Side-chain replacements in a minibinder against a NifU N-terminal domain-containing protein

The target was a NifU N-terminal domain-containing protein from Sporolactobacillus.

Target sequence: MRMKMQHTPNPNAMKFTAEHPIFSERVEIFKNSHTDSPLLKHLIELKGIDSLFGYKDFLTICKVPEAAWENLLPLIENEFDHFQQ

Starting minibinder sequence: MKTYKEQAMEWVKELLESQGAKFVKETPSKTSKIAVEVEYRKGERRVAVNFLSNTVANVLRFTGDDVEALDVFDPSDEKQVEMAKELLVETINQ

Modelled complex:
Amino acid sequence: MRMKMQHTPNPNAMKFTAEHPIFSERVEIFKNSHTDSPLLKHLIELKGIDSLFGYKDFLTICKVPEAAWENLLPLIENEFDHFQQ
Amino acid sequence: MKTYKEQAMEWVKELLESQGAKFVKETPSKTSKIAVEVEYRKGERRVAVNFLSNTVANVLRFTGDDVEALDVFDPSDEKQVEMAKELLVETINQ
């Protein structure tokens, strides 16, 4: 699945927009959250990811301050590439 | 003592009401005990702030059934808060 990446004023948050809606309702996911979405489960399990917010066609991915986007982005993009729907 | 999220919920209310907007609803998260979204409206213009945590807030604009994520700010960072205030005023008055 292809996602458009955008930086935000919060250096620990990155915004991704899909070509089509992928969430019908607001979804807020933390490390302790349960989710049946394989995409969100795999993303929140990545080391350094703190939380996720998804709604309609966008997904906000938030990292802990000590993690680096340089290391996380290839892993995040791999999860998007393997996402079916 | 109020958290940054609680402080931001207060200044969002004060700011948007000063622009003539009205509170629509507060929506707690179904998947988190800490996340909450607040929505305001001025005529046909609808904006929301989704407070994911004390350090991550999403500014949203609703157009009919669509929603756009305009930006993400940290309520604990004064520069980001000032930017978010400008964005909220701009968005509710478009």
């Amino acid at each position: 699945m292809r996602m458009k990446m955008q930086h935000t004023p919060n250096p620990n948050a990155m915004k991704f927009t899909a070509e089509h809606p992928i969430f019908s309702e607001r979804v807020e996911i933390f490390k302790n959250s349960h989710t049946d979405s394989p995409l969100l489960k795999h993303l929140i399990e990545l080391k350094g990811i703190d939380s996720l917010f998804g709604y309609k066609d966008f997904l906000t991915i938030c990292k802990v301050p000590e993690a680096a986007w340089e290391n996380l982005l290839p892993l995040i993009e791999n999860e998007f590439d393997h996402f079916q729907q | 003592m109020k958290t940054y999220k609680e402080q931001a919920m207060e200044w969002v209310k004060e700011l948007l009401e000063s622009q003539g907007a009205k509170f629509v609803k507060e929506t707690p998260s179904k998947t988190s005990k800490i996340a909450v979204e607040v929505e305001y409206r001025k005529g046909e213009r609808r904006v929301a702030v989704n407070f994911l945590s004390n350090t991550v807030a999403n500014v949203l604009r609703f157009t009919g059934d669509d929603v756009e994520a305009l930006d993400v700010f940290d309520p604990s960072d004064e520069k980001q808060v000032e930017m978010a205030k400008e964005l909220l005023v701009e968005t509710i008055n478009q």

Every structure and binding outcome described here was predicted by computation, and none was measured.

The first variant carried N58H, in strand 4 of the binder, and was a poorer predicted binder than the starting design. Asn58 had rested against target Phe53 and hydrogen-bonded to target Thr60. His58 touched both residues but made no hydrogen bond. Elsewhere, binder Asp66 gained a salt bridge with target Lys56, while binder Ala35, Glu37 and Asn50 lost their packing against target Glu28, Arg26 and Phe53, respectively. These losses probably outweighed the new charge pair, and the starting design remained the running best.

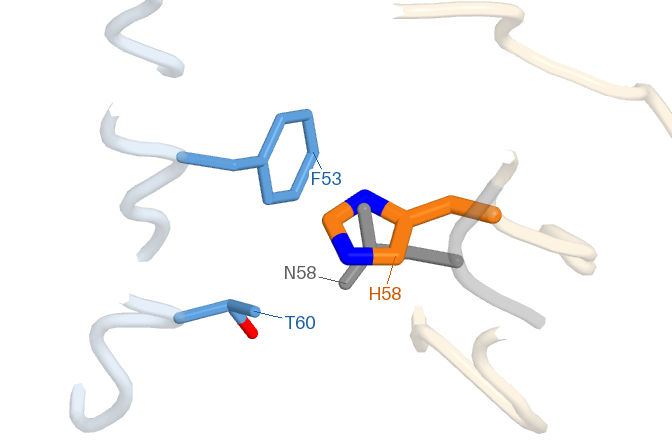
N58H beside target Phe53 and Thr60, with the old side chain in gray, the new one in orange and target residues in blue. These views use one predicted model apiece and draw its polar contacts as dashes; some don't hold up in repeat predictions, and the text doesn't count them.

The replacement L70Q, in strand 5, was predicted to impair binding severely. Leu70 had only grazed target Lys15, yet the variant could not be placed reliably on the target. So slight a contact does not explain the result. The hydrophobic leucine may have helped to hold its strand in place in a way that polar glutamine could not.

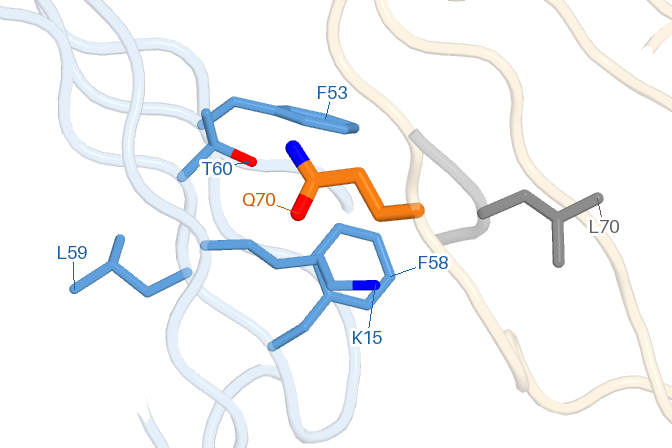
L70Q laid onto the earlier design's pose, with target Lys15, Phe53, Phe58, Leu59 and Thr60.

A35S, in a binder loop, was predicted to improve binding. Ala35 and Ser35 both lay against target Glu28, and no other contact changed, so the contacts offer no clear cause. A small side chain with a hydroxyl may suit the surroundings of a carboxylate better than a methyl group does, although no new hydrogen bond appeared. This variant became the running best.

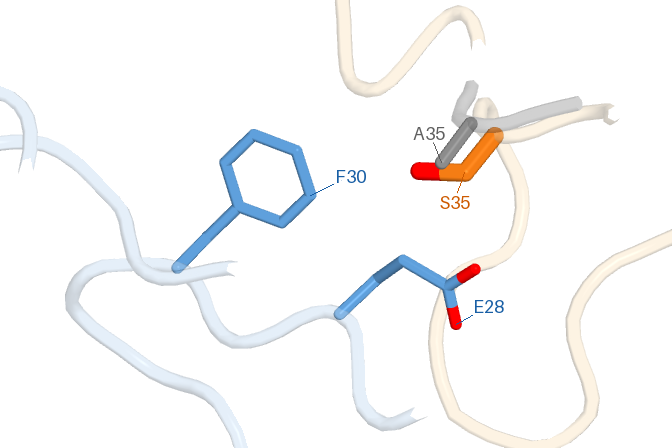
A35S with target Glu28 and Phe30.

N58H was then tried on the design containing Ser35, and this variant was predicted to bind more tightly. Here His58 kept the asparagine's contact with target Phe53 and its hydrogen bond to target Thr60, and also packed against that threonine. The backbone at binder Thr27 and Pro28 gained hydrogen bonds to target Arg26, and binder Leu60 exchanged target Phe58 for Tyr55. Binder Thr31 lost a hydrogen bond to target Glu28, and binder Val67 lost contact with target Phe58. Comparison with the first variant suggests that the imidazole ring helped when it could add packing without giving up the bond to Thr60, though how Ser35 influenced this was unclear. His58 was carried forward with Ser35.

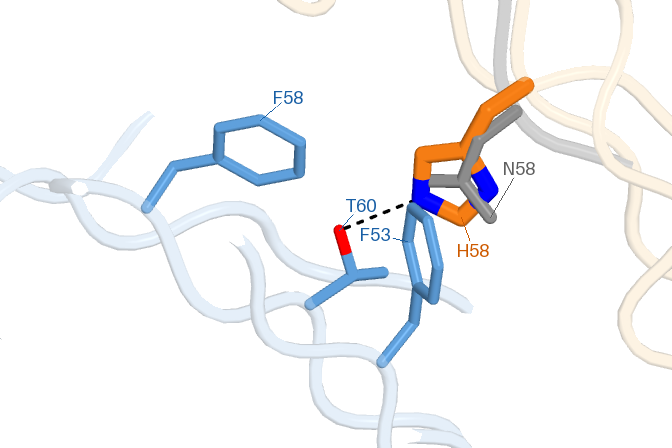
N58H in the Ser35 design, with target Phe53, Phe58 and Thr60.

With F73K, in strand 5, predicted binding was far weaker. Phe73 had made only marginal contact with target Asn10, but the lysine variant had no dependable binding arrangement. As at position 70, direct contacts did not account for the loss. Exchanging an aromatic ring for a flexible, charged chain may have disturbed the binder's own packing.

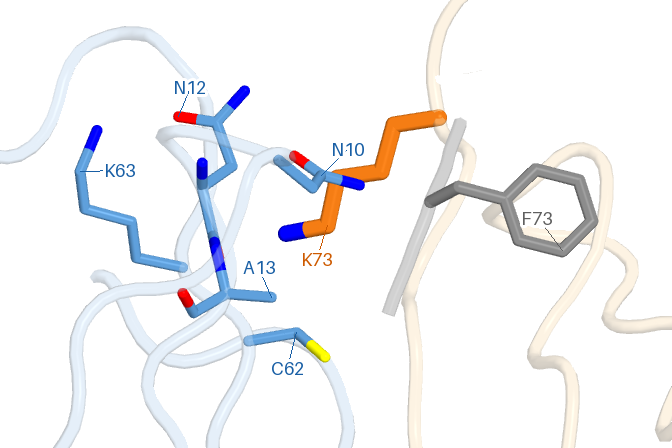
F73K laid onto the earlier design's pose, with target Asn10, Asn12, Ala13, Cys62 and Lys63.

L52V, in strand 3, was predicted to diminish binding greatly. Binder Leu52 had spanned target Glu28, Phe30, Ser51 and Phe53, whereas Val52 reached only the phenylalanines. Binder Ser32 also lost contact with target Phe30, binder Leu60 left target Phe53, and the backbone of binder Thr55 lost its hydrogen bond to target Asn10. Valine is shorter than leucine and branches closer to the backbone, so it probably filled this partly aromatic patch too poorly to keep the surrounding contacts seated.

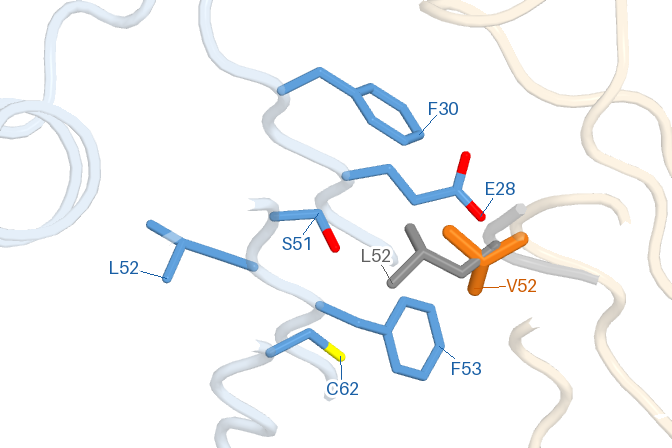
Binder L52V with target Glu28, Phe30, Ser51, Leu52, Phe53 and Cys62.

The N50Q variant, also altered in strand 3, was a much poorer predicted binder. Asn50 had hydrogen-bonded to target Glu28 while lying against target Phe53, but Gln50 merely brushed target Arg26 and Glu28. Binder Ser35 gained a hydrogen bond to Glu28 and binder Val56 gained contact with Phe53. However, the backbone bonds from binder Thr27 and Pro28 to Arg26 disappeared, as did the salt bridge between binder Lys30 and target Glu25. Since asparagine and glutamine end in the same amide, the extra methylene probably carried that group out of position.

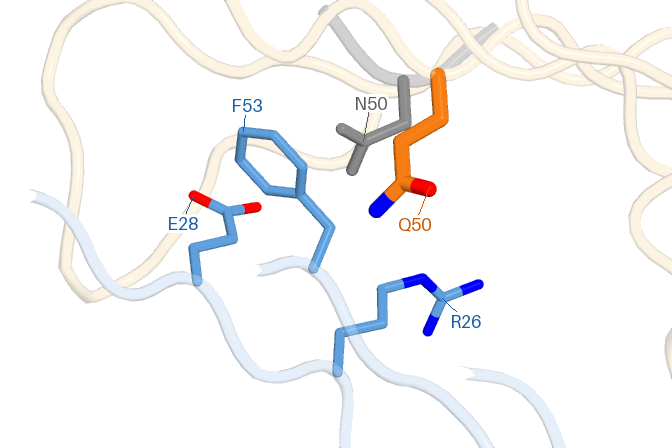
N50Q with target Arg26, Glu28 and Phe53.

Predicted binding was weaker with L52M. Met52 retained the leucine's contacts with target Glu28, Phe30, Ser51 and Phe53 and also reached the target's own Leu52. Binder Thr31 gained packing against target Val27 and a hydrogen bond to Glu28. The added contacts do not explain the decline. One possibility is that the more flexible methionine was costlier to hold in place, or matched the shape of the patch less well.

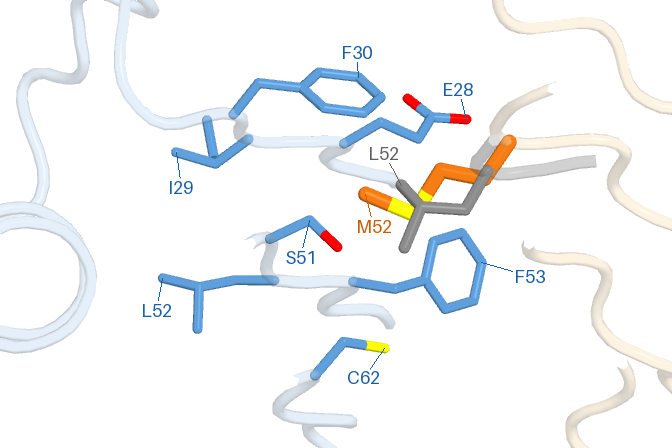
Binder L52M with target Glu28, Ile29, Phe30, Ser51, Leu52, Phe53 and Cys62.

H58S was predicted to weaken binding sharply. His58 had packed against target Phe53 and Thr60 and hydrogen-bonded to the latter, whereas Ser58 kept no consistent contact with the target. Binder Leu60 also lost contact with target Tyr55. Serine can form hydrogen bonds, but it was apparently too short to cross the gap that asparagine and histidine had both spanned.

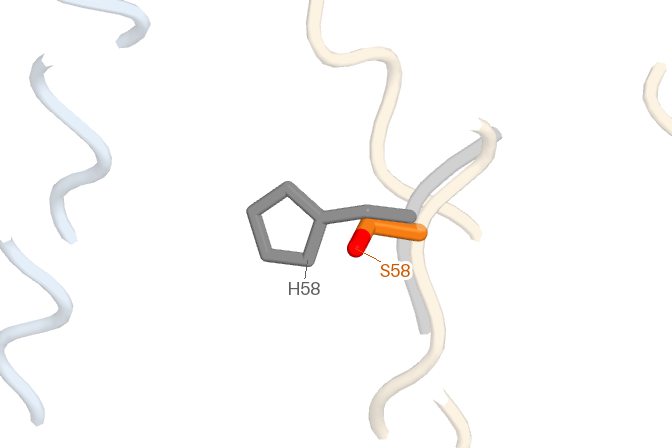
H58S with the old binder laid onto the new pose and no target residue near enough to be drawn.

The variant carrying L52A was predicted to bind far more weakly. In place of the leucine's broad contact with target Glu28, Phe30, Ser51 and Phe53, Ala52 only skimmed Glu28. Binder Ser32 and Ser35 lost their packing against Phe30 and Glu28, respectively, and the backbone bond from binder Thr55 to target Asn10 was lost. Together with the valine result, this suggested that the position needed hydrophobic bulk with sufficient reach.

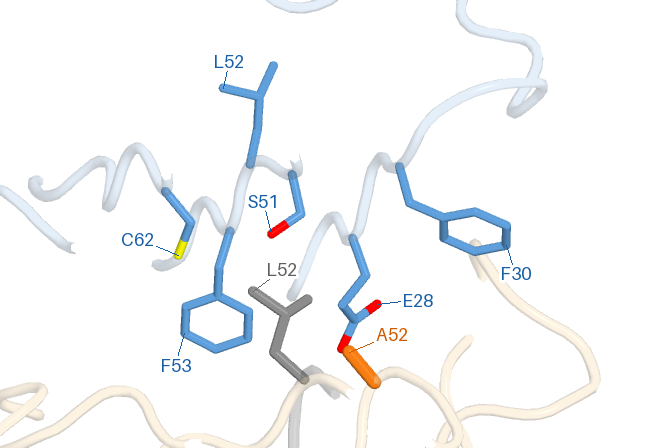
Binder L52A with target Glu28, Phe30, Ser51, Leu52, Phe53 and Cys62.

V72Y, in strand 5, gave a far poorer predicted binder. Val72 had sat against target Thr8 in the running best, and with tyrosine no reliable complex was obtained. The large ring probably did not fit beside the target loop containing Thr8, although without a trustworthy structure a clash could only be inferred.

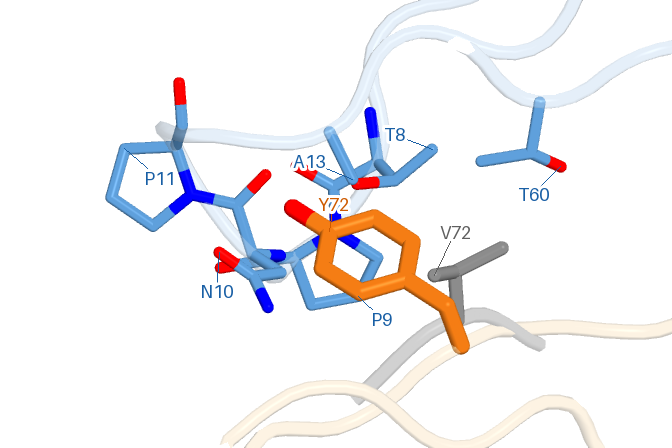
V72Y laid onto the earlier design's pose, with target Thr8, Pro9, Asn10, Pro11, Ala13 and Thr60.

A69L, in the same strand, was predicted to boost binding. Leu69 preserved the alanine's backbone hydrogen bond to target Lys15 and its contact with target Phe58, and added packing against Lys15. Binder Leu60 and Val67 regained contact with Phe58, and binder Thr31 recovered its hydrogen bond to target Glu28. In exchange, Leu60 left target Tyr55, and binder Thr27 and Pro28 lost their backbone bonds to target Arg26. The larger aliphatic side chain plausibly covered the hydrocarbon part of the lysine and completed a hydrophobic cluster around Phe58. Leu69 joined Ser35 and His58 in the running best.

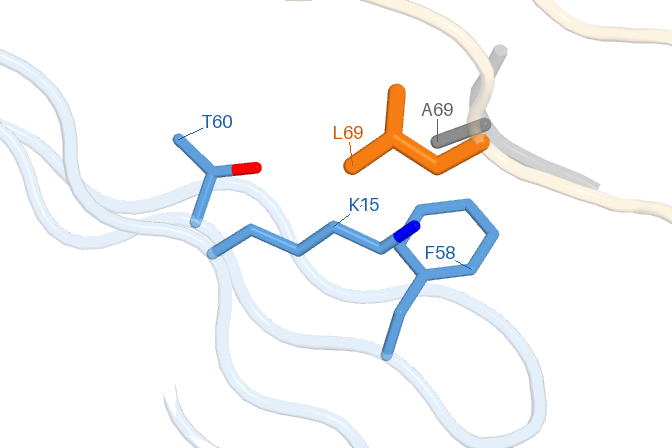
A69L with target Lys15, Phe58 and Thr60.

F73Y left predicted binding essentially unchanged. Where Phe73 had scarcely reached target Asn10, Tyr73 lay against target Pro9, while binder Thr31 lost a hydrogen bond to target Glu28. The gain and loss may have offset each other. Tolerance of tyrosine but not lysine suggested that the aromatic ring was the useful feature. The running best kept Phe73.

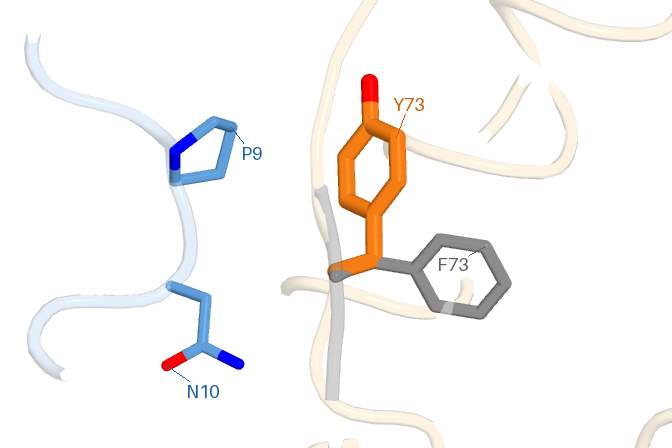
F73Y with target Pro9 and Asn10.

The K22E variant, altered in strand 1, was predicted to bind about as well as the running best. Neither Lys22 nor Glu22 made lasting contact with the target, which probably explains why reversing the charge mattered so little. The replacement was not retained.

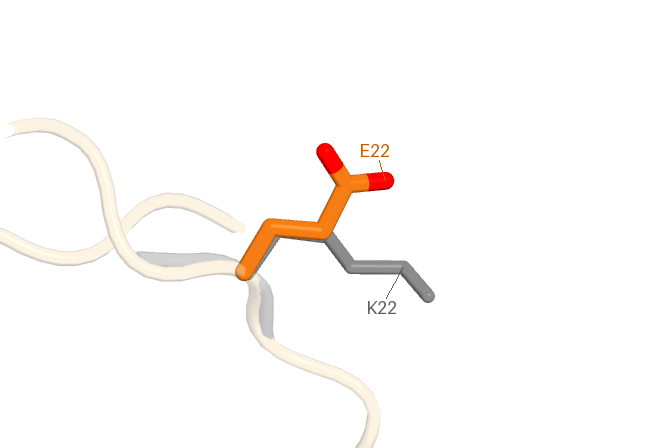
K22E, with no target residue near enough to be drawn.

L52M, now made in the design containing Leu69, was again predicted to impair binding. In this background the binder's leucine already touched target Leu52 as well as Glu28, Phe30, Ser51 and Phe53, and methionine touched the same residues. The backbone bonds from binder Thr27 and Pro28 to target Arg26 returned, along with the contact between binder Leu60 and target Tyr55. The contacts again left the decline unexplained, but its recurrence supported a preference for the branched shape of leucine.

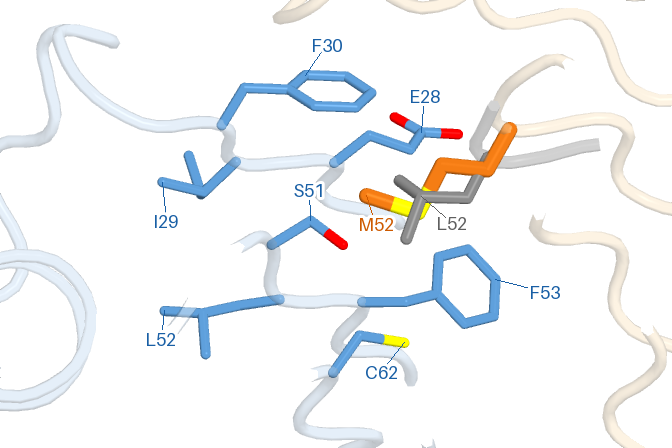
Binder L52M in the Leu69 design, with target Glu28, Ile29, Phe30, Ser51, Leu52, Phe53 and Cys62.

With D71W, in strand 5, predicted binding was much weaker. Asp71 had rested against target Pro9, whereas Trp71 met target Asn10 and the binder shifted on the target. Binder His58 gained a hydrogen bond to target Ser51 and binder Val67 reached target Phe53, but binder Glu37 came close to the like charge of target Glu28. Binder Lys30 lost its salt bridge with target Glu25, binder Thr31 its bond to the Glu28 backbone, and binder Ser32 its contact with target Phe30. The bulky indole probably could not be accommodated without displacing the wider interface.

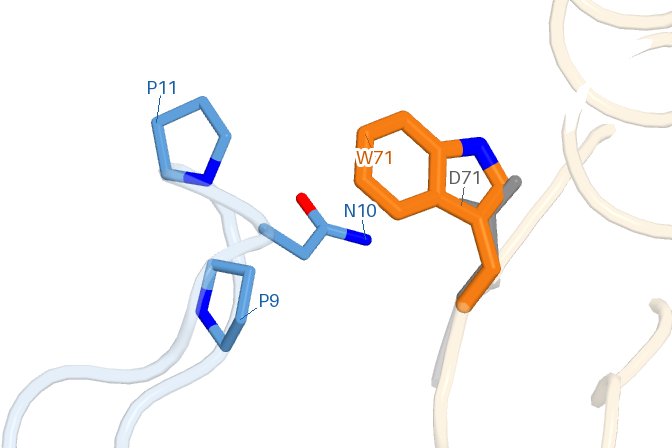
D71W with the old binder laid onto the new pose, showing target Pro9, Asn10 and Pro11.

The best design overall combined A35S, N58H and A69L. It was predicted to bind far more tightly than the starting design, and its interface was modelled with confidence.

Final minibinder sequence: MKTYKEQAMEWVKELLESQGAKFVKETPSKTSKISVEVEYRKGERRVAVNFLSNTVAHVLRFTGDDVELLDVFDPSDEKQVEMAKELLVETINQ

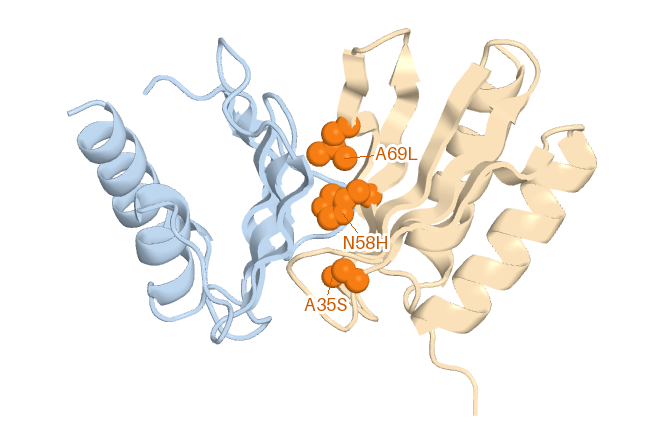
The whole final complex, with the target in pale blue, the binder in pale orange and the side chains that differ from the start as orange spheres.

Taken together, the predictions favored a binder that covered target Phe30, Phe53 and Phe58 with well-fitted hydrophobic side chains and placed polar groups of the proper length beside them. At binder position 52, leucine was preferred to methionine and strongly preferred to valine or alanine. Leucine was also favored over alanine at position 69, where it met target Lys15 and joined binder Leu60 and Val67 around Phe58. Position 50 favored the short amide of asparagine for bonding to target Glu28, and position 35 favored serine beside that same residue. With Ser35 present, position 58 favored a histidine that both packed against and hydrogen-bonded to target Thr60. The final model also retained salt bridges from binder Lys30 and Glu37 to target Glu25 and Arg26, although those positions were not varied.

The predictions disfavored shortening the side chains at binder positions 52 and 58, lengthening Asn50, and placing large aromatic rings at positions 71 and 72, where compact aspartate and valine faced the target loop from Thr8 to Asn10. They also favored keeping a hydrophobic leucine at position 70 and an aromatic ring at position 73 over glutamine and lysine, respectively, even though Leu70 and Phe73 made little direct contact with the target.